User: A loop tryptophan, flanked by a phenylalanine and a glutamine, marks this site on a phosphoglycerate mutase family protein from Cryptosporidium.

The target: MFQVKAVLKKFVFQKNNKNLDFKKIAFPFLSKIPTNFTSNEKQCSDIINSPKTNNKNIITVHCIRHAESTMNALRNHNIKTLNIHELLSGKDPGIFDAPLSKNGIENANHFGNKGGPIYKGKPIMERASMILTSNLRRAMETSNLISKRSSDNCKICVLDFVREKALYVSDVPSLSRQEIIKNYPKADVSFLPDTNFKDFIVLPENYDQVDQRIQQFINFIKNYEGLENDEIVLVSHYYFLKRLLKGSVFWQLPNLGVVTIHIDKSTGKIVGNNITRYTDNC

The starting minibinder: EEEVLVIKGESKKNPGETYDLEVYRRKNEDGEYVYRLETIYITEKSETLKTKHFDNEKDLVKEIKKIMQ

How do they meet?

Reply: All structures and binding changes here come from a computational model, not from measurement. The binder's helix and first strand cover a greasy patch of target I79, L82, I84, L87 and L88. That strand also reaches target R75, Y239 and Q252, the neighbor of tryptophan W251.

User: Will the binder mutations E38L and K65Y strengthen binding? E38 has no stable contact, and K65 rests on target I84.

Reply: No, predicted binding is weaker. Y65 hydrogen-bonds to the target's L82 backbone, but the binder shifts, trading its bond to target R75 for bonds to Q252. L38 finds no partner, and neither mutation can be singled out.

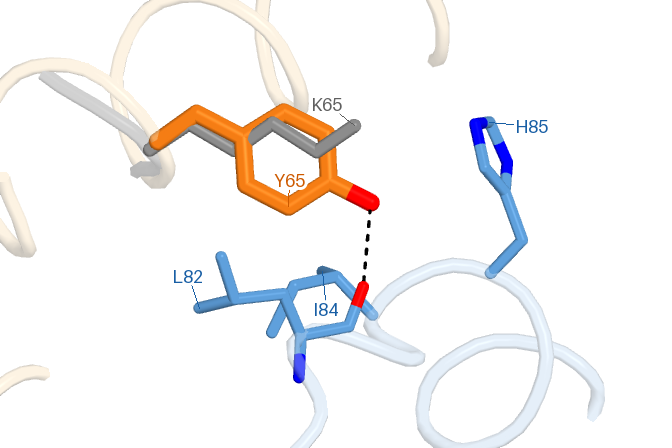
K65Y near target L82, I84 and H85, with the old side chain gray, the new orange and the target blue. Each close-up shows one of several predicted models, with close polar atoms joined by dashes; some don't hold up in repeat predictions, and the text doesn't count them.

User: Does K65Y with L21D and E22Y improve affinity? L21 has no regular partner, and E22 grazes target K242.

Reply: No, predicted affinity drops sharply, with no reliable pose. Putting a charge at 21 may disturb the binder's core.

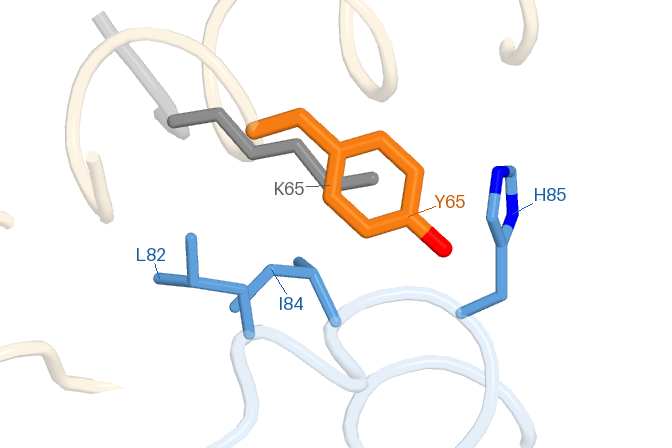
K65Y overlaid on the earlier pose, near target L82, I84 and H85.

User: How does E2I, V6A and I42V rank? Only V6 has a contact, a backbone hydrogen bond to target R75.

Reply: Level with the start, by prediction. A6 keeps that bond, which needs no particular side chain, and the other two remain uninvolved.

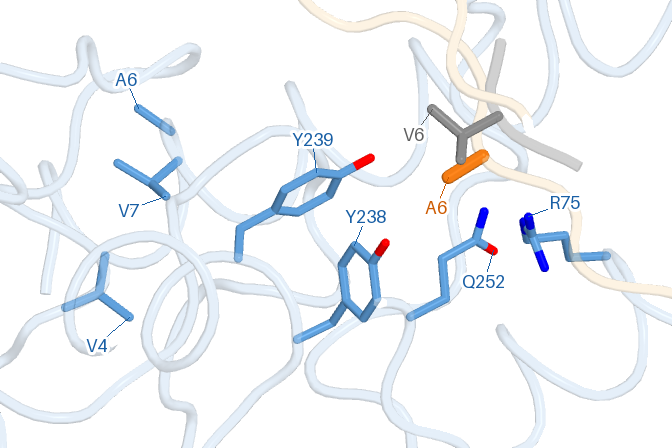
V6A near target R75, Y238, Y239 and Q252.

User: Will D20A, K65E and Q69S strengthen the grip? The old residues brush target Q252, lie on I84 and lie on L82, respectively.

Reply: No, the modelled grip weakens. A20 reaches target F250, but E65 only skims L82, S69 loses contact and the R75 bond goes. Poorer coverage of the greasy patch may outweigh new bonds to Q252.

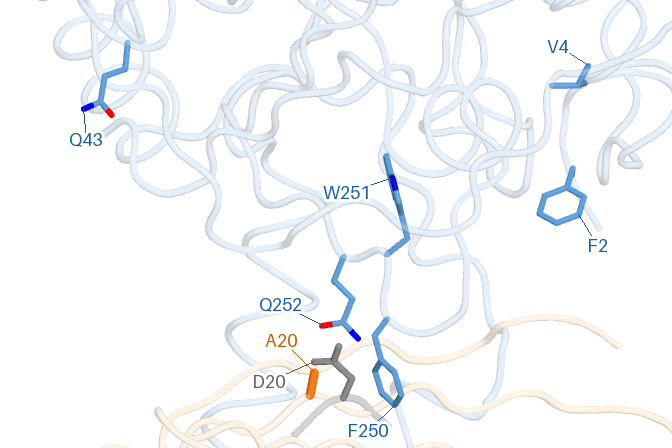
D20A near target F250, W251 and Q252.

User: Do E3F and I42K improve affinity? E3 hydrogen-bonds to target Y239, while I42 has no lasting contact.

Reply: No, computed affinity falls steeply, and no trustworthy pose emerges. Phenylalanine cannot make that hydrogen bond, though K42 may also contribute.

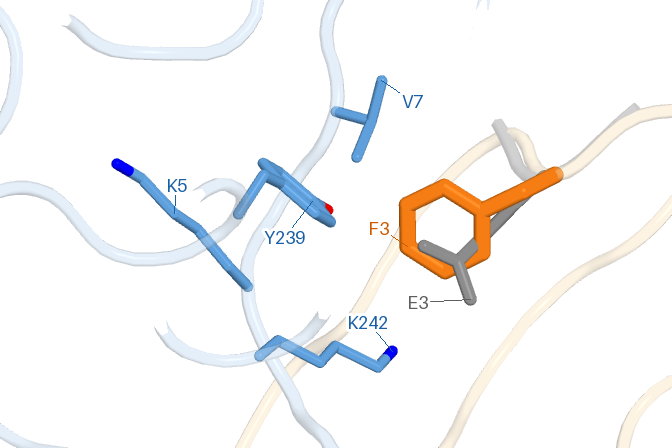
E3F overlaid on the earlier pose, near target Y239 and K242.

User: Where does L5Y, I40V and I64M rank? L5 sits against target L87 and L88, I64 against I84, and I40 has no partner.

Reply: Far below the start in prediction, without a credible pose. Tyrosine may be too bulky for the leucine's place, but it is not tested alone.

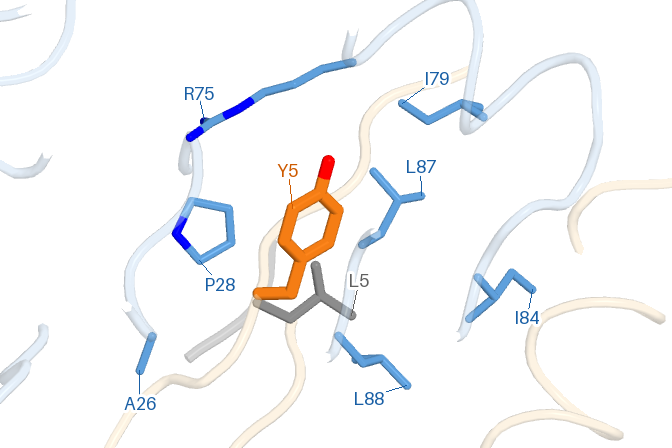
L5Y near target I79, I84, L87 and L88.

User: Will L21D, I42H and L49R tighten binding? These strand positions have no consistent target contact.

Reply: No, expected binding is much weaker, and the pose is uncertain. Replacing three hydrophobic side chains with polar ones may destabilize the binder's sheet.

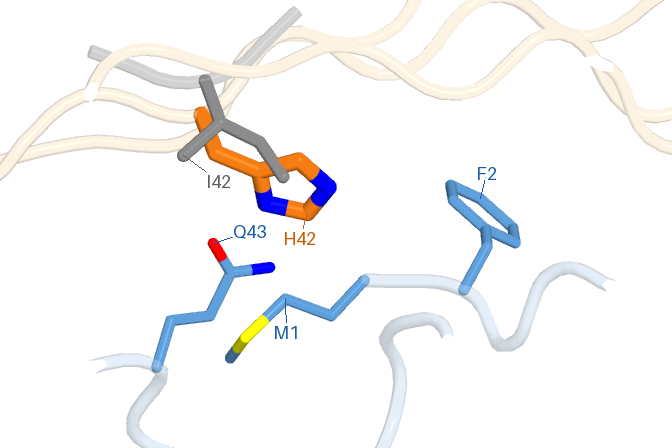
I42H overlaid on the earlier pose, near target M1, F2 and Q43.

User: Do E22Y and K58D raise affinity? E22 just reaches target K242, and the helix residue K58 has no partner.

Reply: Yes, predicted affinity improves, making this the best design so far. Y22 lies against target W251 and Q252 and hydrogen-bonds to the Q252 backbone, as binder I7 and L21 gain backbone bonds to Q252. D58 merely grazes target H85, so the ring is the likelier cause. Its earlier poor showing may reflect its companion mutations.

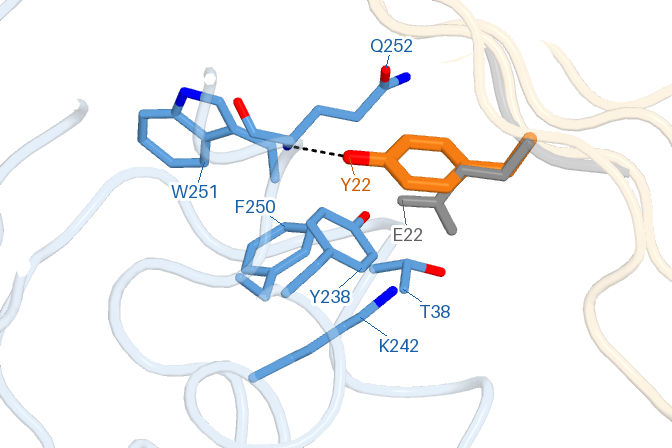
E22Y near target K242, F250, W251 and Q252.

User: How does adding E1N and K8M rank? E1 is free, while K8 makes a backbone bond to target Q252 and sits near the like-charged R277.

Reply: Far below the best design so far, with no dependable predicted pose. The contacts don't explain it, since methionine should allow the backbone bond and relieve the repulsion.

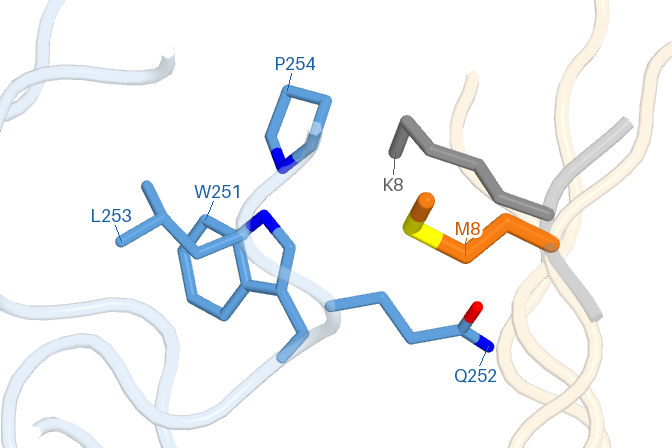
K8M overlaid on the earlier pose, near target W251, Q252 and P254.

User: Will E2I and E3N bind more strongly? E2 has no partner, while E3 bonds to target Y239 and now forms a salt bridge with K242.

Reply: No, less strongly in the model. The binder adopts a different pose, with N3 skimming target F27. E2I appeared in a neutral mutant earlier, so the lost carboxylate is the likelier culprit.

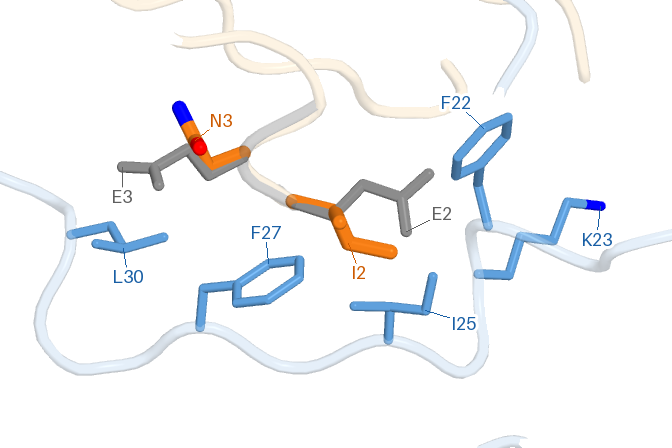
E3N and E2I near target I25, F27 and L30.

User: Do D20I and E38D improve affinity? D20 brushes target W251 and Q252, and E38 has no stable contact.

Reply: No, predicted affinity is steady. I20 only grazes target Q252, and D38 grazes F250. The I7 and L21 backbone bonds to Q252 disappear, so those bonds alone apparently don't set the ranking.

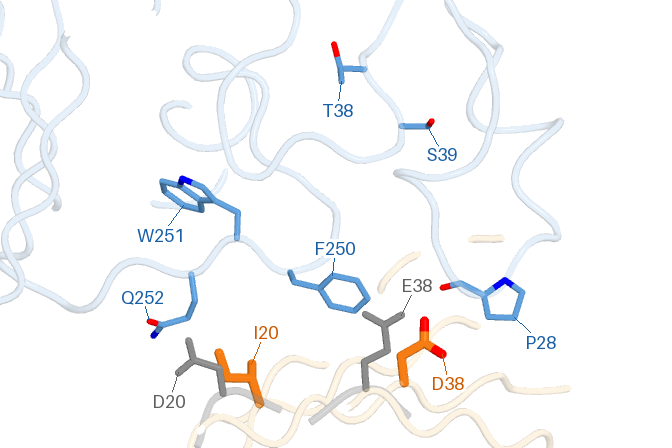
D20I and E38D near target F250, W251 and Q252.

User: Where does E38S, V61A and Q69E rank? E38 is free, V61 lies on target I84 and H85, and Q69 on L82.

Reply: Below the best design so far, by prediction. A61 and E69 keep their partners and S38 meets target F250, but binder E57 stops packing against H85. Alanine may fill this spot too thinly.

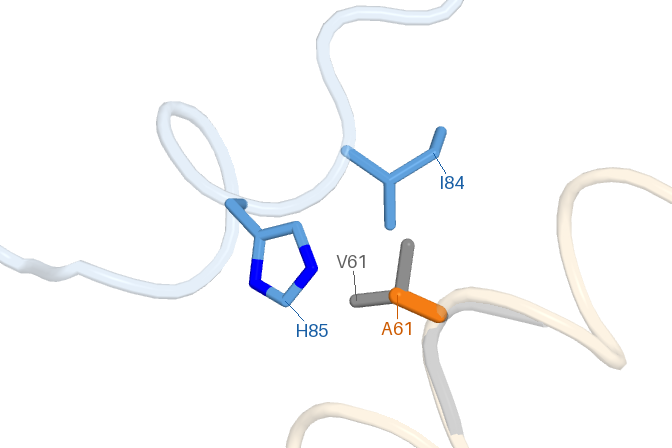
V61A near target I84 and H85.

User: Will V6H, D20L and E38R strengthen engagement? V6 rests on target Q252, D20 brushes W251 and Q252, and E38 is free.

Reply: Yes, modelled binding is stronger, and this becomes the best design so far. H6 nestles against target Y238, Y239 and Q252, with a backbone bond to R75. L20 covers target F250 and Q252, and R38 meets V249. The larger side chains probably bury more of this aromatic surface, though their shares can't be separated.

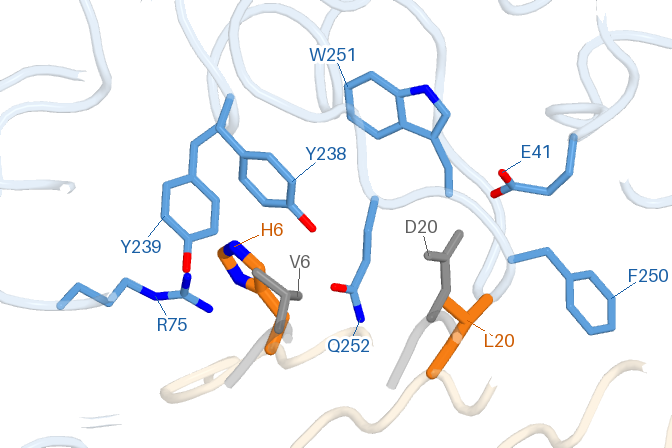
V6H and D20L near target R75, Y238, Y239, F250 and Q252.

User: From there, do H6V and V61I improve affinity? H6 has the contacts just described, and V61 lies on target I84 and H85.

Reply: No, predicted affinity drops sharply. I61 adds target L88, but V6 loses touch, and binder I7, K8 and L21 lose their backbone bonds to Q252. Histidine may hold the strand in place, or isoleucine may push the binder aside.

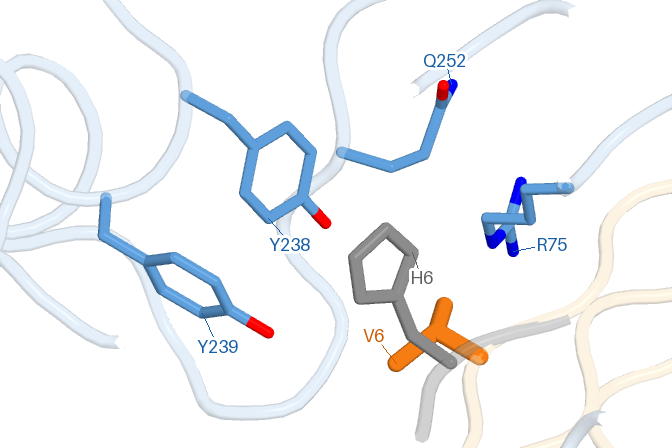
H6V near target R75, Y238, Y239 and Q252.

User: How does Y22E, I40V and I64L rank? Y22 now bonds to the target backbone at V249 and W251, I40 lies on V249 and F250, and I64 on I84.

Reply: Below the best design so far in the model. E22 forms a salt bridge with target K242 and L64 keeps I84, but V40 leaves the loop. The charge pair seemingly cannot replace the lost loop contacts.

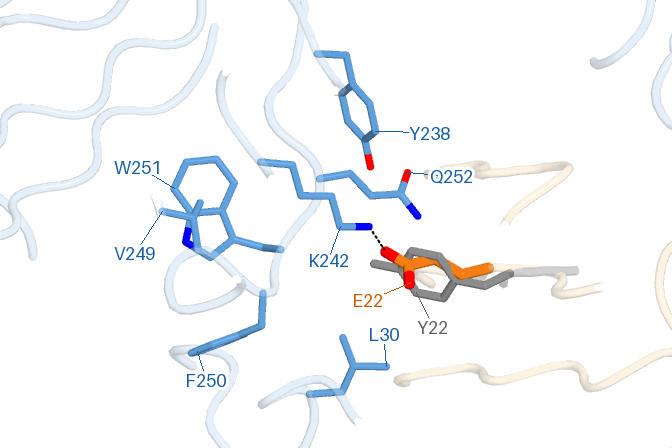
Y22E near target K242, V249, W251 and Q252.

User: Will H6P, E47I and M68L bind more strongly? H6 sits against both target tyrosines, E47 grazes F250, and M68 spans I79, L82 and I84.

Reply: No, predicted binding is weaker. P6 keeps the R75 bond but loses target Y239, and L68 loses I79. The shorter reach of both may cost more than I47 gains at target F2 and Q3.

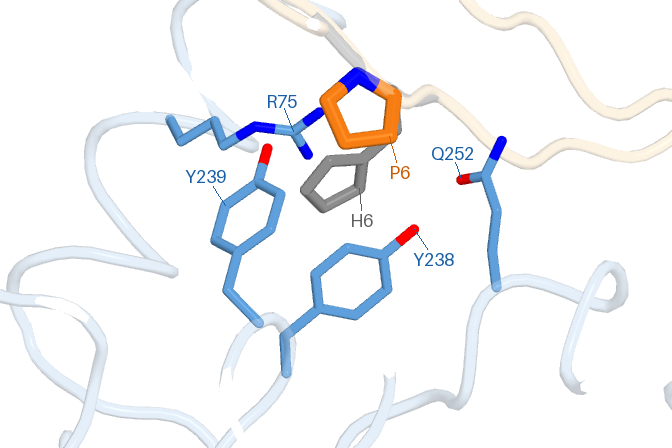
H6P near target R75, Y238, Y239 and Q252.

User: Do Y22S and V61M improve affinity? Y22 grips the target's tryptophan loop, and V61 lies on I84 and H85.

Reply: No, computed affinity falls steeply. S22 scarcely reaches target Q252, M61 loses I84, and binder E3 loses its bond to Y239. Serine is probably too short, though both sides of the interface suffer.

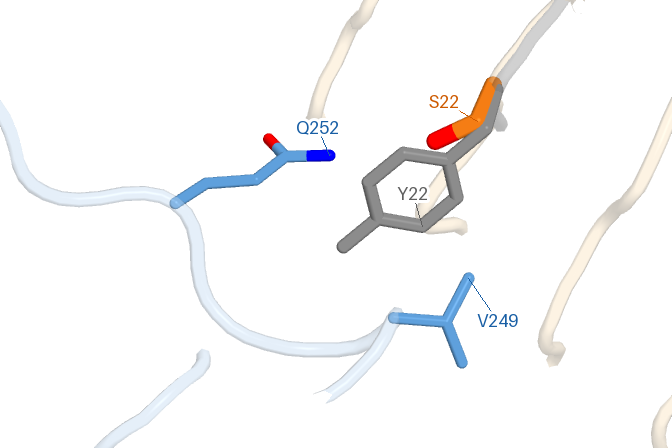
Y22S near target V249 and Q252.

User: Which design is best overall?

Reply: The one carrying V6H, D20L, E22Y, E38R and K58D. It is predicted to bind far better than the start, with a confidently modelled interface.

Its sequence: EEEVLHIKGESKKNPGETYLLYVYRRKNEDGEYVYRLRTIYITEKSETLKTKHFDNEDDLVKEIKKIMQ

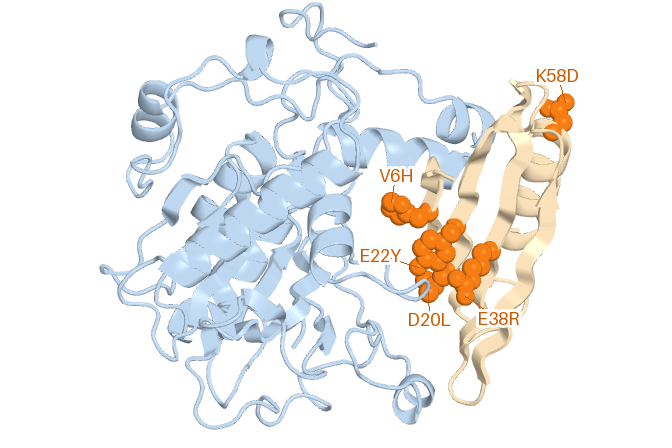
The final complex, target pale blue and binder pale orange, with changed side chains as orange spheres.

User: What does this target want from a binder?

Reply: The predictions favor hydrophobic side chains on the target's I79 to L88 patch: binder L5, I7, L60, V61, I64 and the long M68, edged by K65 and by E57 bonding to target H85.

At the target's V249 to Q252 loop, they favor a ring that can hydrogen-bond, Y22, supported by L20, R38 and I40, with binder 7, 8 and 21 offering backbone bonds to Q252. Between these regions, they favor histidine at 6 against target Y238 and Y239, and glutamate at 3 for Y239 and K242.

They disfavor removing that carboxylate, shrinking 6 or 22 from these rings, resizing V61, enlarging L5 and putting charge into hydrophobic strand positions such as 21. Every mutant combines mutations, so each preference remains an inference.